The target was a DUF3144 domain-containing protein.

Target sequence: MEVTNEEPEQTTGLTQGDLAMAAYALAETFNSYLEQYEAEDYGELSKEQMESSMDSLRTAFSKFDAILKAMKPQEEE

Starting antibody Fv, with the heavy (HC) and light (LC) chains each numbered sequentially: VH: DVQLQESGPSLVKPSQTLSLTCSVTGDSITSQDWSWIRKFPGNRLEYMGYVEKDGGTFYNPSLKSRISITRDTSKNQYYLDLNSVTTEDTATYYCANKRLEYWGQGTLVTVSA VL: DIVLTQSPATLSVTPGNSVSLSCRASQSVYFFLHWYQQKSHESPRLLIKYIKKRMSGIPSRFSGSGSGTDFTLSINSVETEDFGMYFCQQSLTDNNTFGGGTKLEIK

Modelled complex:
């Protein structure tokens, strides 16, 4: 990992826009799974597998969200 | 119906370890993730942490050097250990599932000399 | 930590009237916001999850609204069994946090 720059884009090639799109996709997938879970429609998953998947999606989303919030100046939220 | 019941001492001396048990009935503890929450005098709630169905844990950073959450699947119980307690750890302690849908009735633990 | 600020701290109401309880987050928690009721000598009871999804058995007079950082629990036509404490809670992060609570009491 490159340690020379202040901004993630310069070290990884990932833009703030890329990270925002990934976060959006995770949140949309979580919401879709939540609707299926509430309808008791787990498809090919067990209830436990659906719960685990939803928690993994939430966790990943939370990490991307934390990165995005750290990239923005406080006044520009 | 899932039911949770806290048990343990109601009085603990400063510097000792507070140890509580949550007994779960109506479901296997390996089917969900389980948590501990406490409520201080003055109605402030604090999420302490959880243990996952696969044995992983999360601990509130304010407690991470002092807290341990474990379980015994053969007894269908999970446990809270809080080390080096002070009077500021006086609270009502609740066990609950991770999603906070099912709560025990709570047990008051007083930390006093 | 994500701070949840509830207001007012105490809300006095005559049964039959409607009230709104506020919860504001120090940063966006998106839809990961939940509401609990705790009556004297009882454990907290989950009322509403994900802003507006009422739990089974919760009367329709309870409803939730809001988004992002600003959330409201509404109780239409308050009944005597509704008095007690109300807490919001965020689950966006593993380090869940609760609001300081609003006490709903008889006027």
């Amino acid at each position: 990992m490159e340690v020379t720059n202040e901004e993630p884009e310069q070290t990884t090639g990932l833009t703030q826009g890329d990270l925002a799109m990934a976060a959006y996709a995770l949140a949309e997938t979580f919401n879709s799974y939540l609707e299926q879970y509430e309808a008791e429609d787990y498809g090919e998953l067990s209830k436990e597998q659906m719960e685990s998947s939803m928690d993994s999606l939430r966790t990943a989303f939370s990490k991307f969200d934390a990165i995005l919030k750290a990239m923005k100046p406080q006044e520009e939220e | 119906d899932v039911q949770l019941q806290e048990s343990g001492p109601s009085l603990v001396k400063p510097s000792q370890t507070l140890s509580l048990t949550c007994s779960v009935t109506g479901d296997s503890i390996t089917s969900q993730d389980w948590s501990w929450i406490r409520k201080f005098p003055g109605n402030r709630l604090e999420y302490m942490g959880y243990v996952e169905k696969d044995g992983g844990t999360f601990y509130n950073p304010s407690l991470k050097s002092r807290i341990s959450i474990t379980r015994d699947t053969s007894k269908n119980q999970y446990y809270l250990d809080l080390n080096s307690v002070t009077t500021e750890d006086t609270a009502t302690y609740y066990c609950a599932n991770k999603r906070l849908e099912y709560w025990g009735q709570g047990t008051l633990v007083t930390v006093s000399a | 930590d994500i701070v949840l600020t509830q207001s007012p701290a105490t809300l006095s109401v005559t049964p039959g009237n409607s009230v709104s309880l506020s919860c504001r987050a120090s940063q966006s928690v998106y839809f990961f916001l939940h509401w609990y009721q705790q009556k004297s000598h009882e454990s907290p009871r989950l009322l509403i999850k994900y802003i507006k999804k009422r739990m089974s058995g919760i009367p329709s007079r309870f409803s939730g609204s809001g988004s992002g950082t600003d959330f409201t629990l509404s109780i239409n036509s308050v009944e005597t069994e509704d008095f007690g404490m109300y807490f919001c809670q965020q689950s966006l992060t593993d380090n869940n946090t609760f609001g300081g609570g609003t006490k709903l009491e008889i006027k």

All structures, and every verdict on whether binding rose, fell or held steady, came from computation rather than measurement.

The first candidate, HC K98V in CDR-H3, was predicted to be tolerated. The lysine had formed a salt bridge with target D55 while lying near the like-charged R58, and valine made no steady contact. The pose shifted and HC R99 picked up a bridge to D55, which may have offset the loss. The starting design remained the parent sequence.

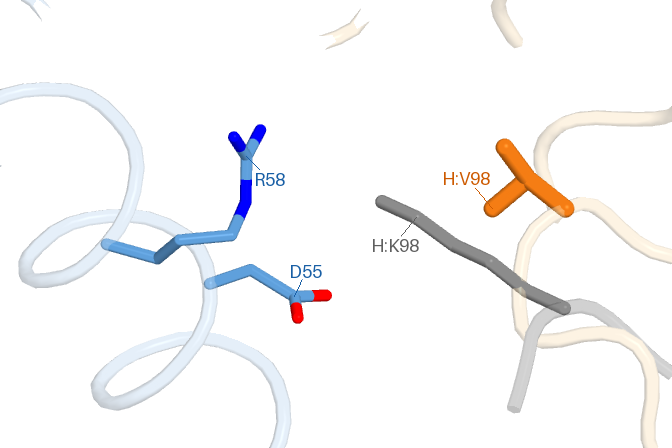
HC K98V is shown with target D55 and R58, with the old side chain in gray, the new one in orange and target residues in blue. In every panel, a dashed line is a polar contact in that particular model; the description keeps to bonds found in a majority of the models.

LC D94Q, in CDR-L3, was predicted to bind more weakly. Aspartate had formed a salt bridge with target R58, whereas neutral glutamine only grazed it. That pairing apparently outweighed any repulsion from target D55 nearby, so the aspartate stayed.

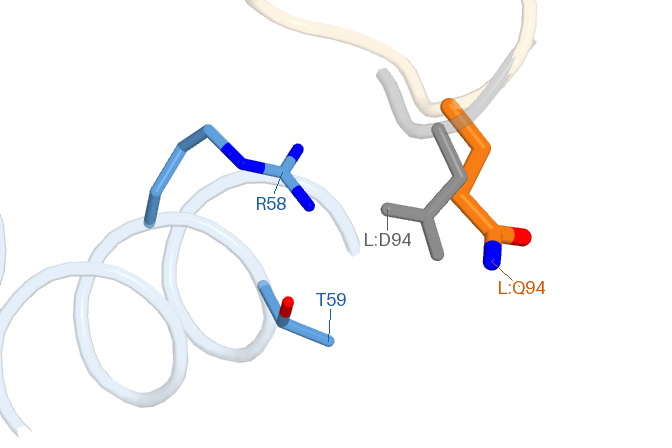
LC D94Q is shown beside target R58 and T59.

With LC Q27E in CDR-L1, predicted binding was essentially unchanged. Glutamate still lay against target K69 and turned the glutamine's hydrogen bond to it into a salt bridge. It also brought a negative charge near target D65, possibly cancelling the benefit. The replacement was not kept.

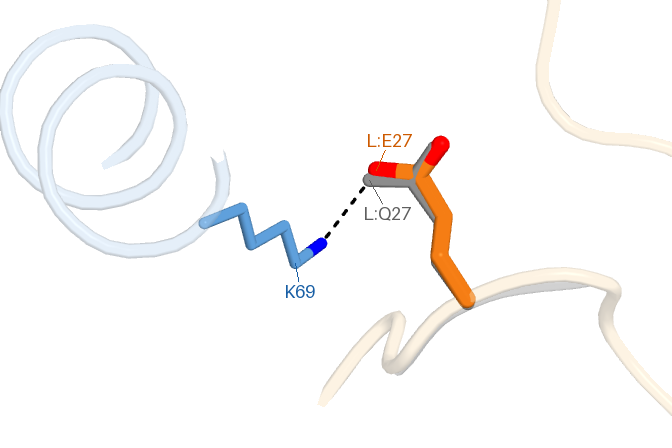
LC Q27E is shown with target K69.

The CDR-L1 replacement LC F32I was predicted to be severely damaging and was discarded. The phenyl ring had rested against target F30, R58 and F61, and with isoleucine no reliable pose emerged. A shorter, branched side chain probably could not span these three residues.

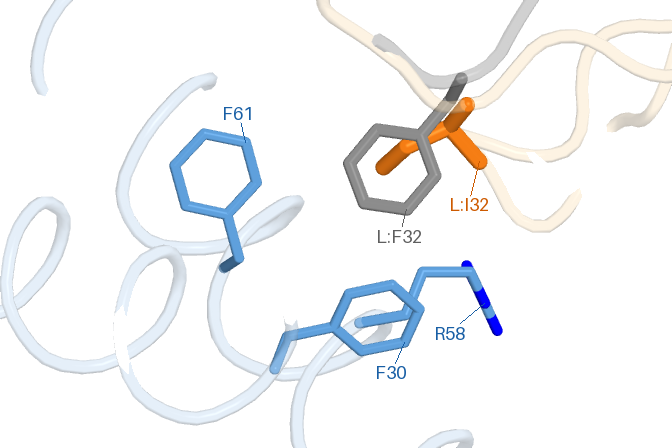
LC F32I is shown among target F30, R58 and F61.

LC D94K was predicted to bind far more weakly and was also dropped. The salt bridge with target R58 was no longer possible, and the complex could not be modelled with confidence. Placing a positive charge beside that arginine would plausibly cost more than simply removing the negative one, as glutamine had done.

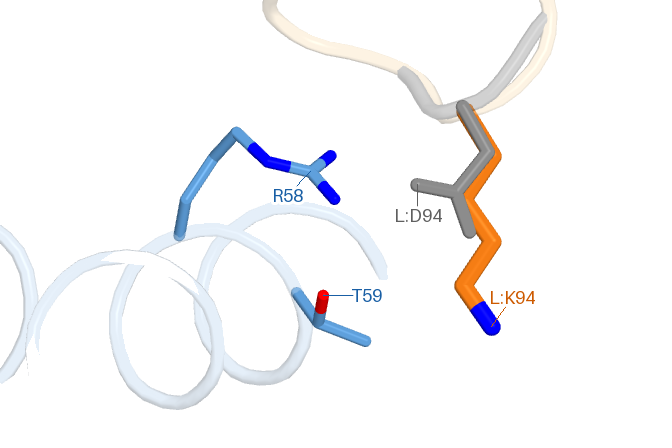
LC D94K, laid onto the parent sequence's pose, is shown with target R58 and T59.

For LC F32V, the prediction was a large loss of binding. Valine offered even less surface than isoleucine to target F30, R58 and F61, and again no dependable pose was found. Hydrophobic character alone seemed insufficient here, and phenylalanine was retained.

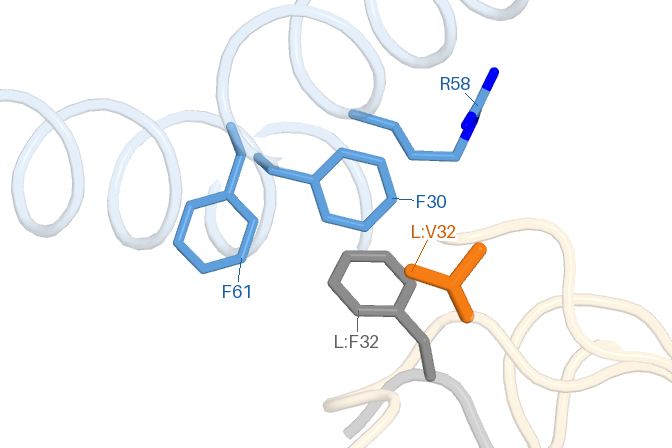
LC F32V is shown with target F30, R58 and F61.

In CDR-L2, LC Y50R was predicted to be tolerated. Tyrosine had packed against target F30 and L34; arginine kept L34, gave up F30 and formed a salt bridge with E38. Because the framework residue LC K49 lost its own bridge to E38, the charge pair was effectively relocated rather than added. The parent sequence stood.

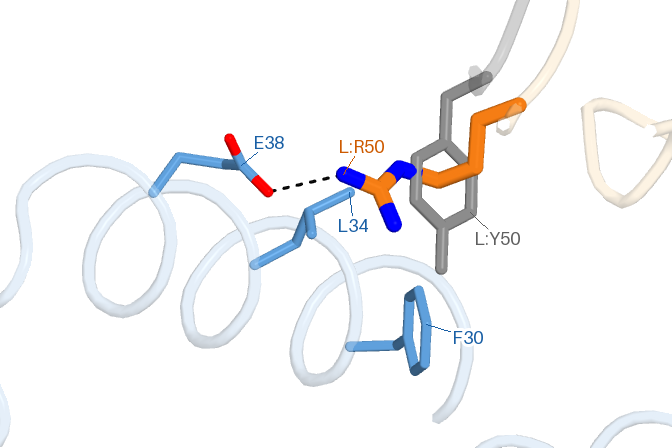
LC Y50R is shown near target F30, L34 and E38.

HC R99Y, in CDR-H3, was predicted to be advantageous and became the parent sequence. Arginine's salt bridge with target E51 gave way to a ring lying against E51 and D55. The pose shifted as well: HC E101 paired with target K47 while nearing the like-charged E51, LC F31 reached target N31, and HC E52 no longer sat close to D55. LC K49 lost its bridge to E38, and LC Q27 its packing on K69. The gain may have reflected this rearrangement as much as the ring itself.

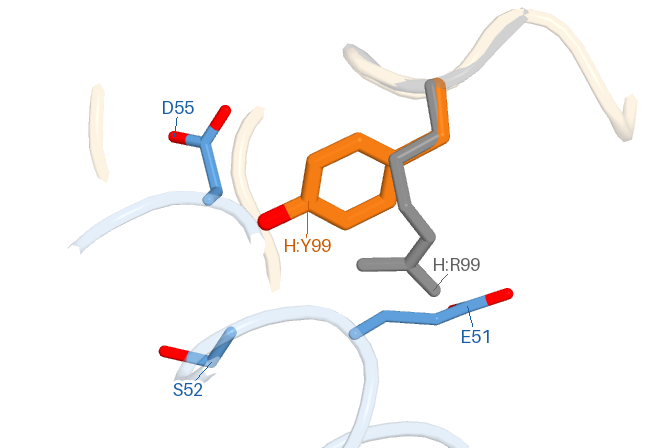
HC R99Y is shown with target E51, S52 and D55, with the old binder laid onto the new pose.

The candidate carrying LC L92Y in CDR-L3 was predicted to bind about as well as the new parent sequence. Like leucine, tyrosine made a backbone hydrogen bond to target R58 and packed against F61 and S62, and it added a hydrogen bond to D65. However, LC Q27 lost its hydrogen bond to target K69 and LC F32 its contact with F61, perhaps evening things out. Leucine was kept.

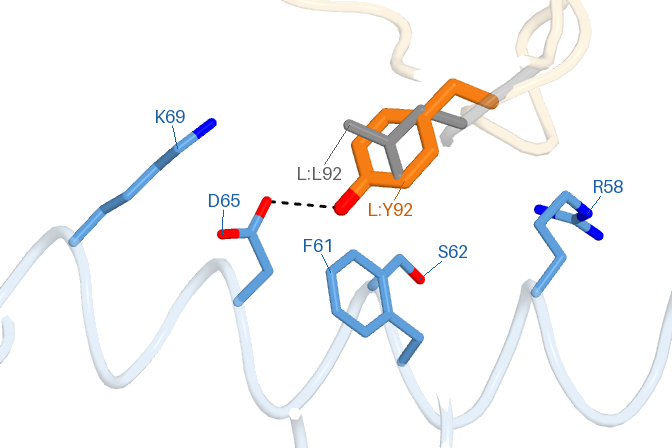
LC L92Y is shown with target R58, F61, S62, D65 and K69.

LC Y30R, in CDR-L1, was predicted to be highly damaging and was set aside. Tyrosine had lain against target F61 and D65 and hydrogen-bonded to D65. Arginine still touched F61 and formed a salt bridge with D65, but contacts elsewhere disappeared, including HC E101 with target K47, LC F31 with L34 and LC Y50 with Y37. The rigid ring may have helped seat the whole binder in a way that a flexible, charged chain could not.

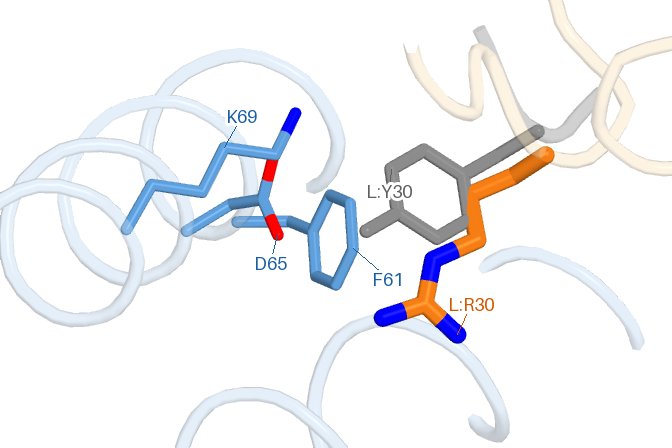
LC Y30R is shown beside target F61, D65 and K69.

LC F32W was predicted to bind more tightly, and it joined HC R99Y in the parent sequence. Tryptophan touched the same target residues as phenylalanine: F30, R58 and F61. Its broader ring system presumably covered the two aromatic side chains and the arginine more fully, consistent with the losses predicted for isoleucine and valine.

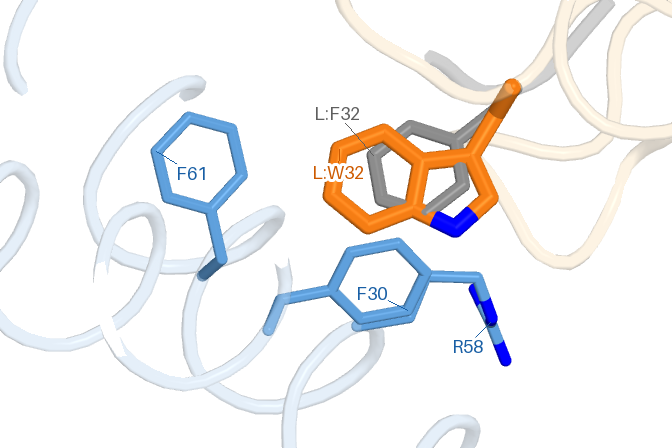
LC F32W is shown among target F30, R58 and F61.

Weaker binding was predicted for LC L92G, which was not adopted. The backbone hydrogen bond to target R58 survived, but packing against F61 and S62 vanished with the side chain, and LC S28 lost its backbone hydrogen bond to target K69. Since leucine and tyrosine had performed alike, this position seemed to need bulk without demanding one particular shape.

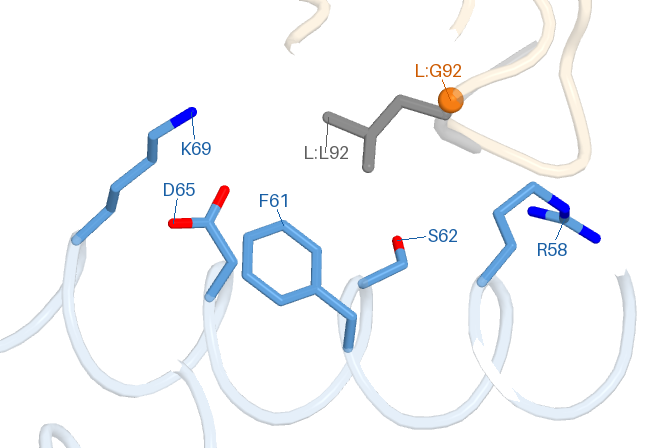
LC L92G is shown with target R58, F61, S62, D65 and K69.

The replacement LC W32V was predicted to weaken binding sharply. Of the tryptophan's three target partners, valine reached only R58, leaving F30 and F61, and the bond from LC S28 to target K69 was lost too. This supported the inference that position 32 needed a large ring, and tryptophan stayed.

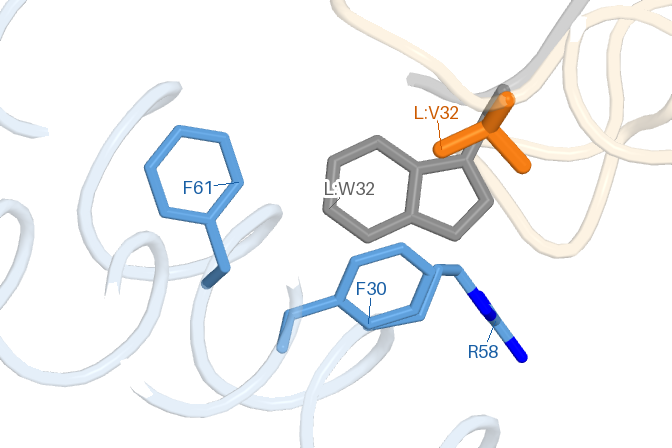
LC W32V is shown with target F30, R58 and F61.

At the neighbouring CDR-L1 position, LC F31W was predicted to be advantageous and was carried into the parent sequence. Both rings lay against target A27, F30, N31 and L34. With no new partner to explain the gain, the likeliest reading was that the larger indole covered this mostly nonpolar helical surface better.

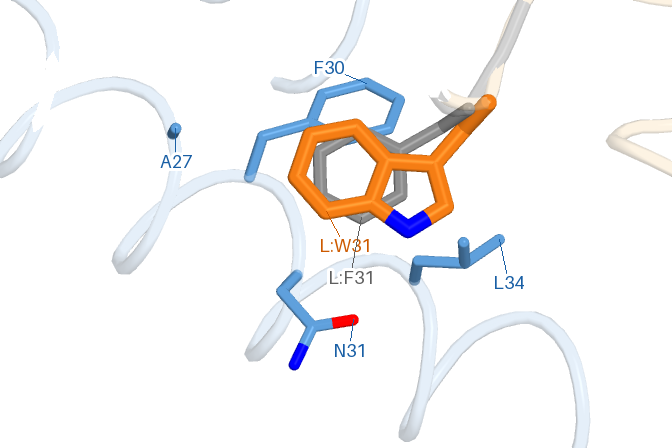
LC F31W is shown against target A27, F30, N31 and L34.

LC S91R, in CDR-L3, left predicted binding about where it was. Neither serine nor arginine did more than brush target R58. Elsewhere, LC K49 gained a hydrogen bond to target Y37 and a salt bridge with E51, while HC Y99 lost contact with E51 and LC K53 with Y37. These exchanges apparently balanced, and serine remained.

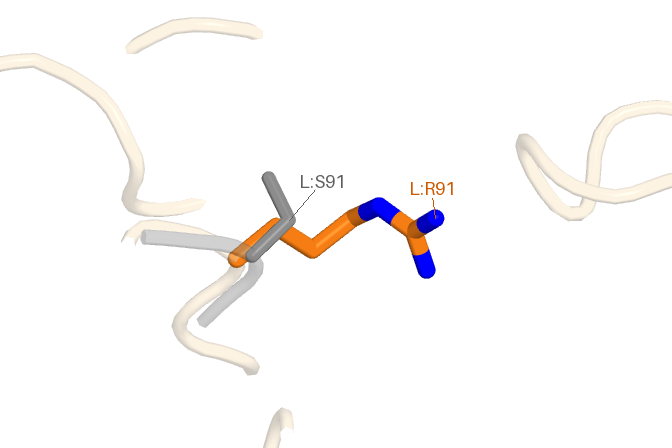
LC S91R is shown with no target residue close enough to be drawn.

The reversion HC Y99R was predicted to be tolerated. In place of the tyrosine's packing against target E51 and D55, arginine formed salt bridges with E48, E51 and D55, while HC K98 lost its own bridge to D55. Tyrosine was kept, but its earlier advantage was not evident alongside the two tryptophans, so it may have depended on the surrounding sequence and pose.

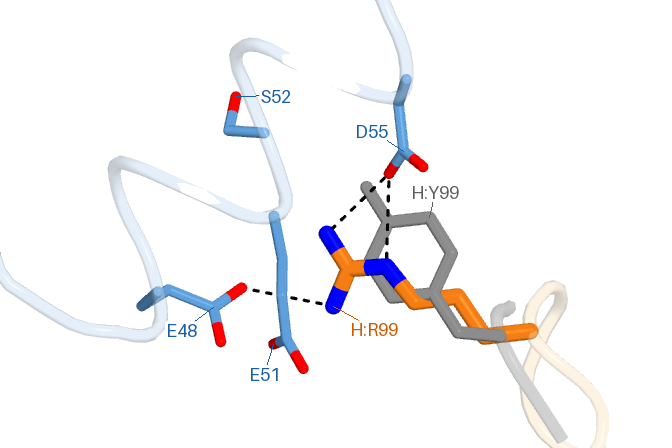
HC Y99R is shown with target E48, E51, S52 and D55.

The best design overall combined HC R99Y, LC F32W and LC F31W. It was predicted to bind far more tightly than the starting design, with a confidently modelled interface.

Final sequence: VH: DVQLQESGPSLVKPSQTLSLTCSVTGDSITSQDWSWIRKFPGNRLEYMGYVEKDGGTFYNPSLKSRISITRDTSKNQYYLDLNSVTTEDTATYYCANKYLEYWGQGTLVTVSA VL: DIVLTQSPATLSVTPGNSVSLSCRASQSVYWWLHWYQQKSHESPRLLIKYIKKRMSGIPSRFSGSGSGTDFTLSINSVETEDFGMYFCQQSLTDNNTFGGGTKLEIK

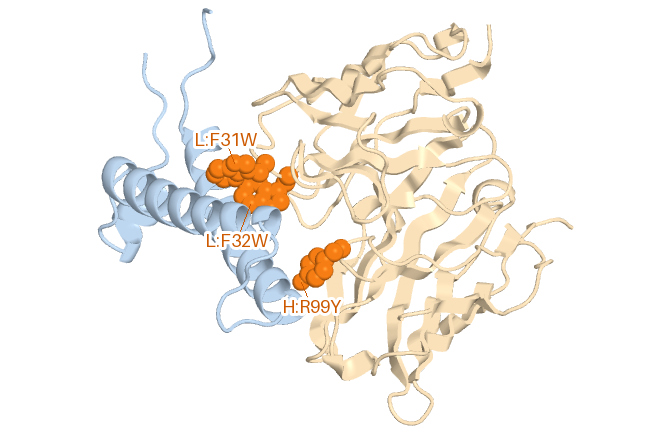
The whole final complex is shown with the target in pale blue, the binder in pale orange and the side chains that differ from the start as orange spheres.

Taken together, the predictions favored an aromatic CDR-L1 laid across the target's helices. Tryptophan was preferred at LC 31, against target A27, F30, N31 and L34, and at LC 32, against F30, R58 and F61. Tyrosine suited LC 30, where it met target F61 and D65. In CDR-L3, the predictions favored a bulky side chain at LC 92, against target F61 and S62, and a negative charge at LC 94 to pair with R58.

The surrounding contacts appeared more forgiving. HC 99, facing target E51 and D55, accepted tyrosine or arginine in the final background, and the replacements tried at HC 98 and LC 27, 50 and 91 made little predicted difference. The changes to avoid were smaller aliphatic residues at LC 32, arginine at LC 30, glycine at LC 92, and a neutral or, especially, positive residue at LC 94. No replacement that gave its own position a new salt bridge improved predicted binding, whereas enlarging rings that already lay on the target did so at both LC 31 and LC 32.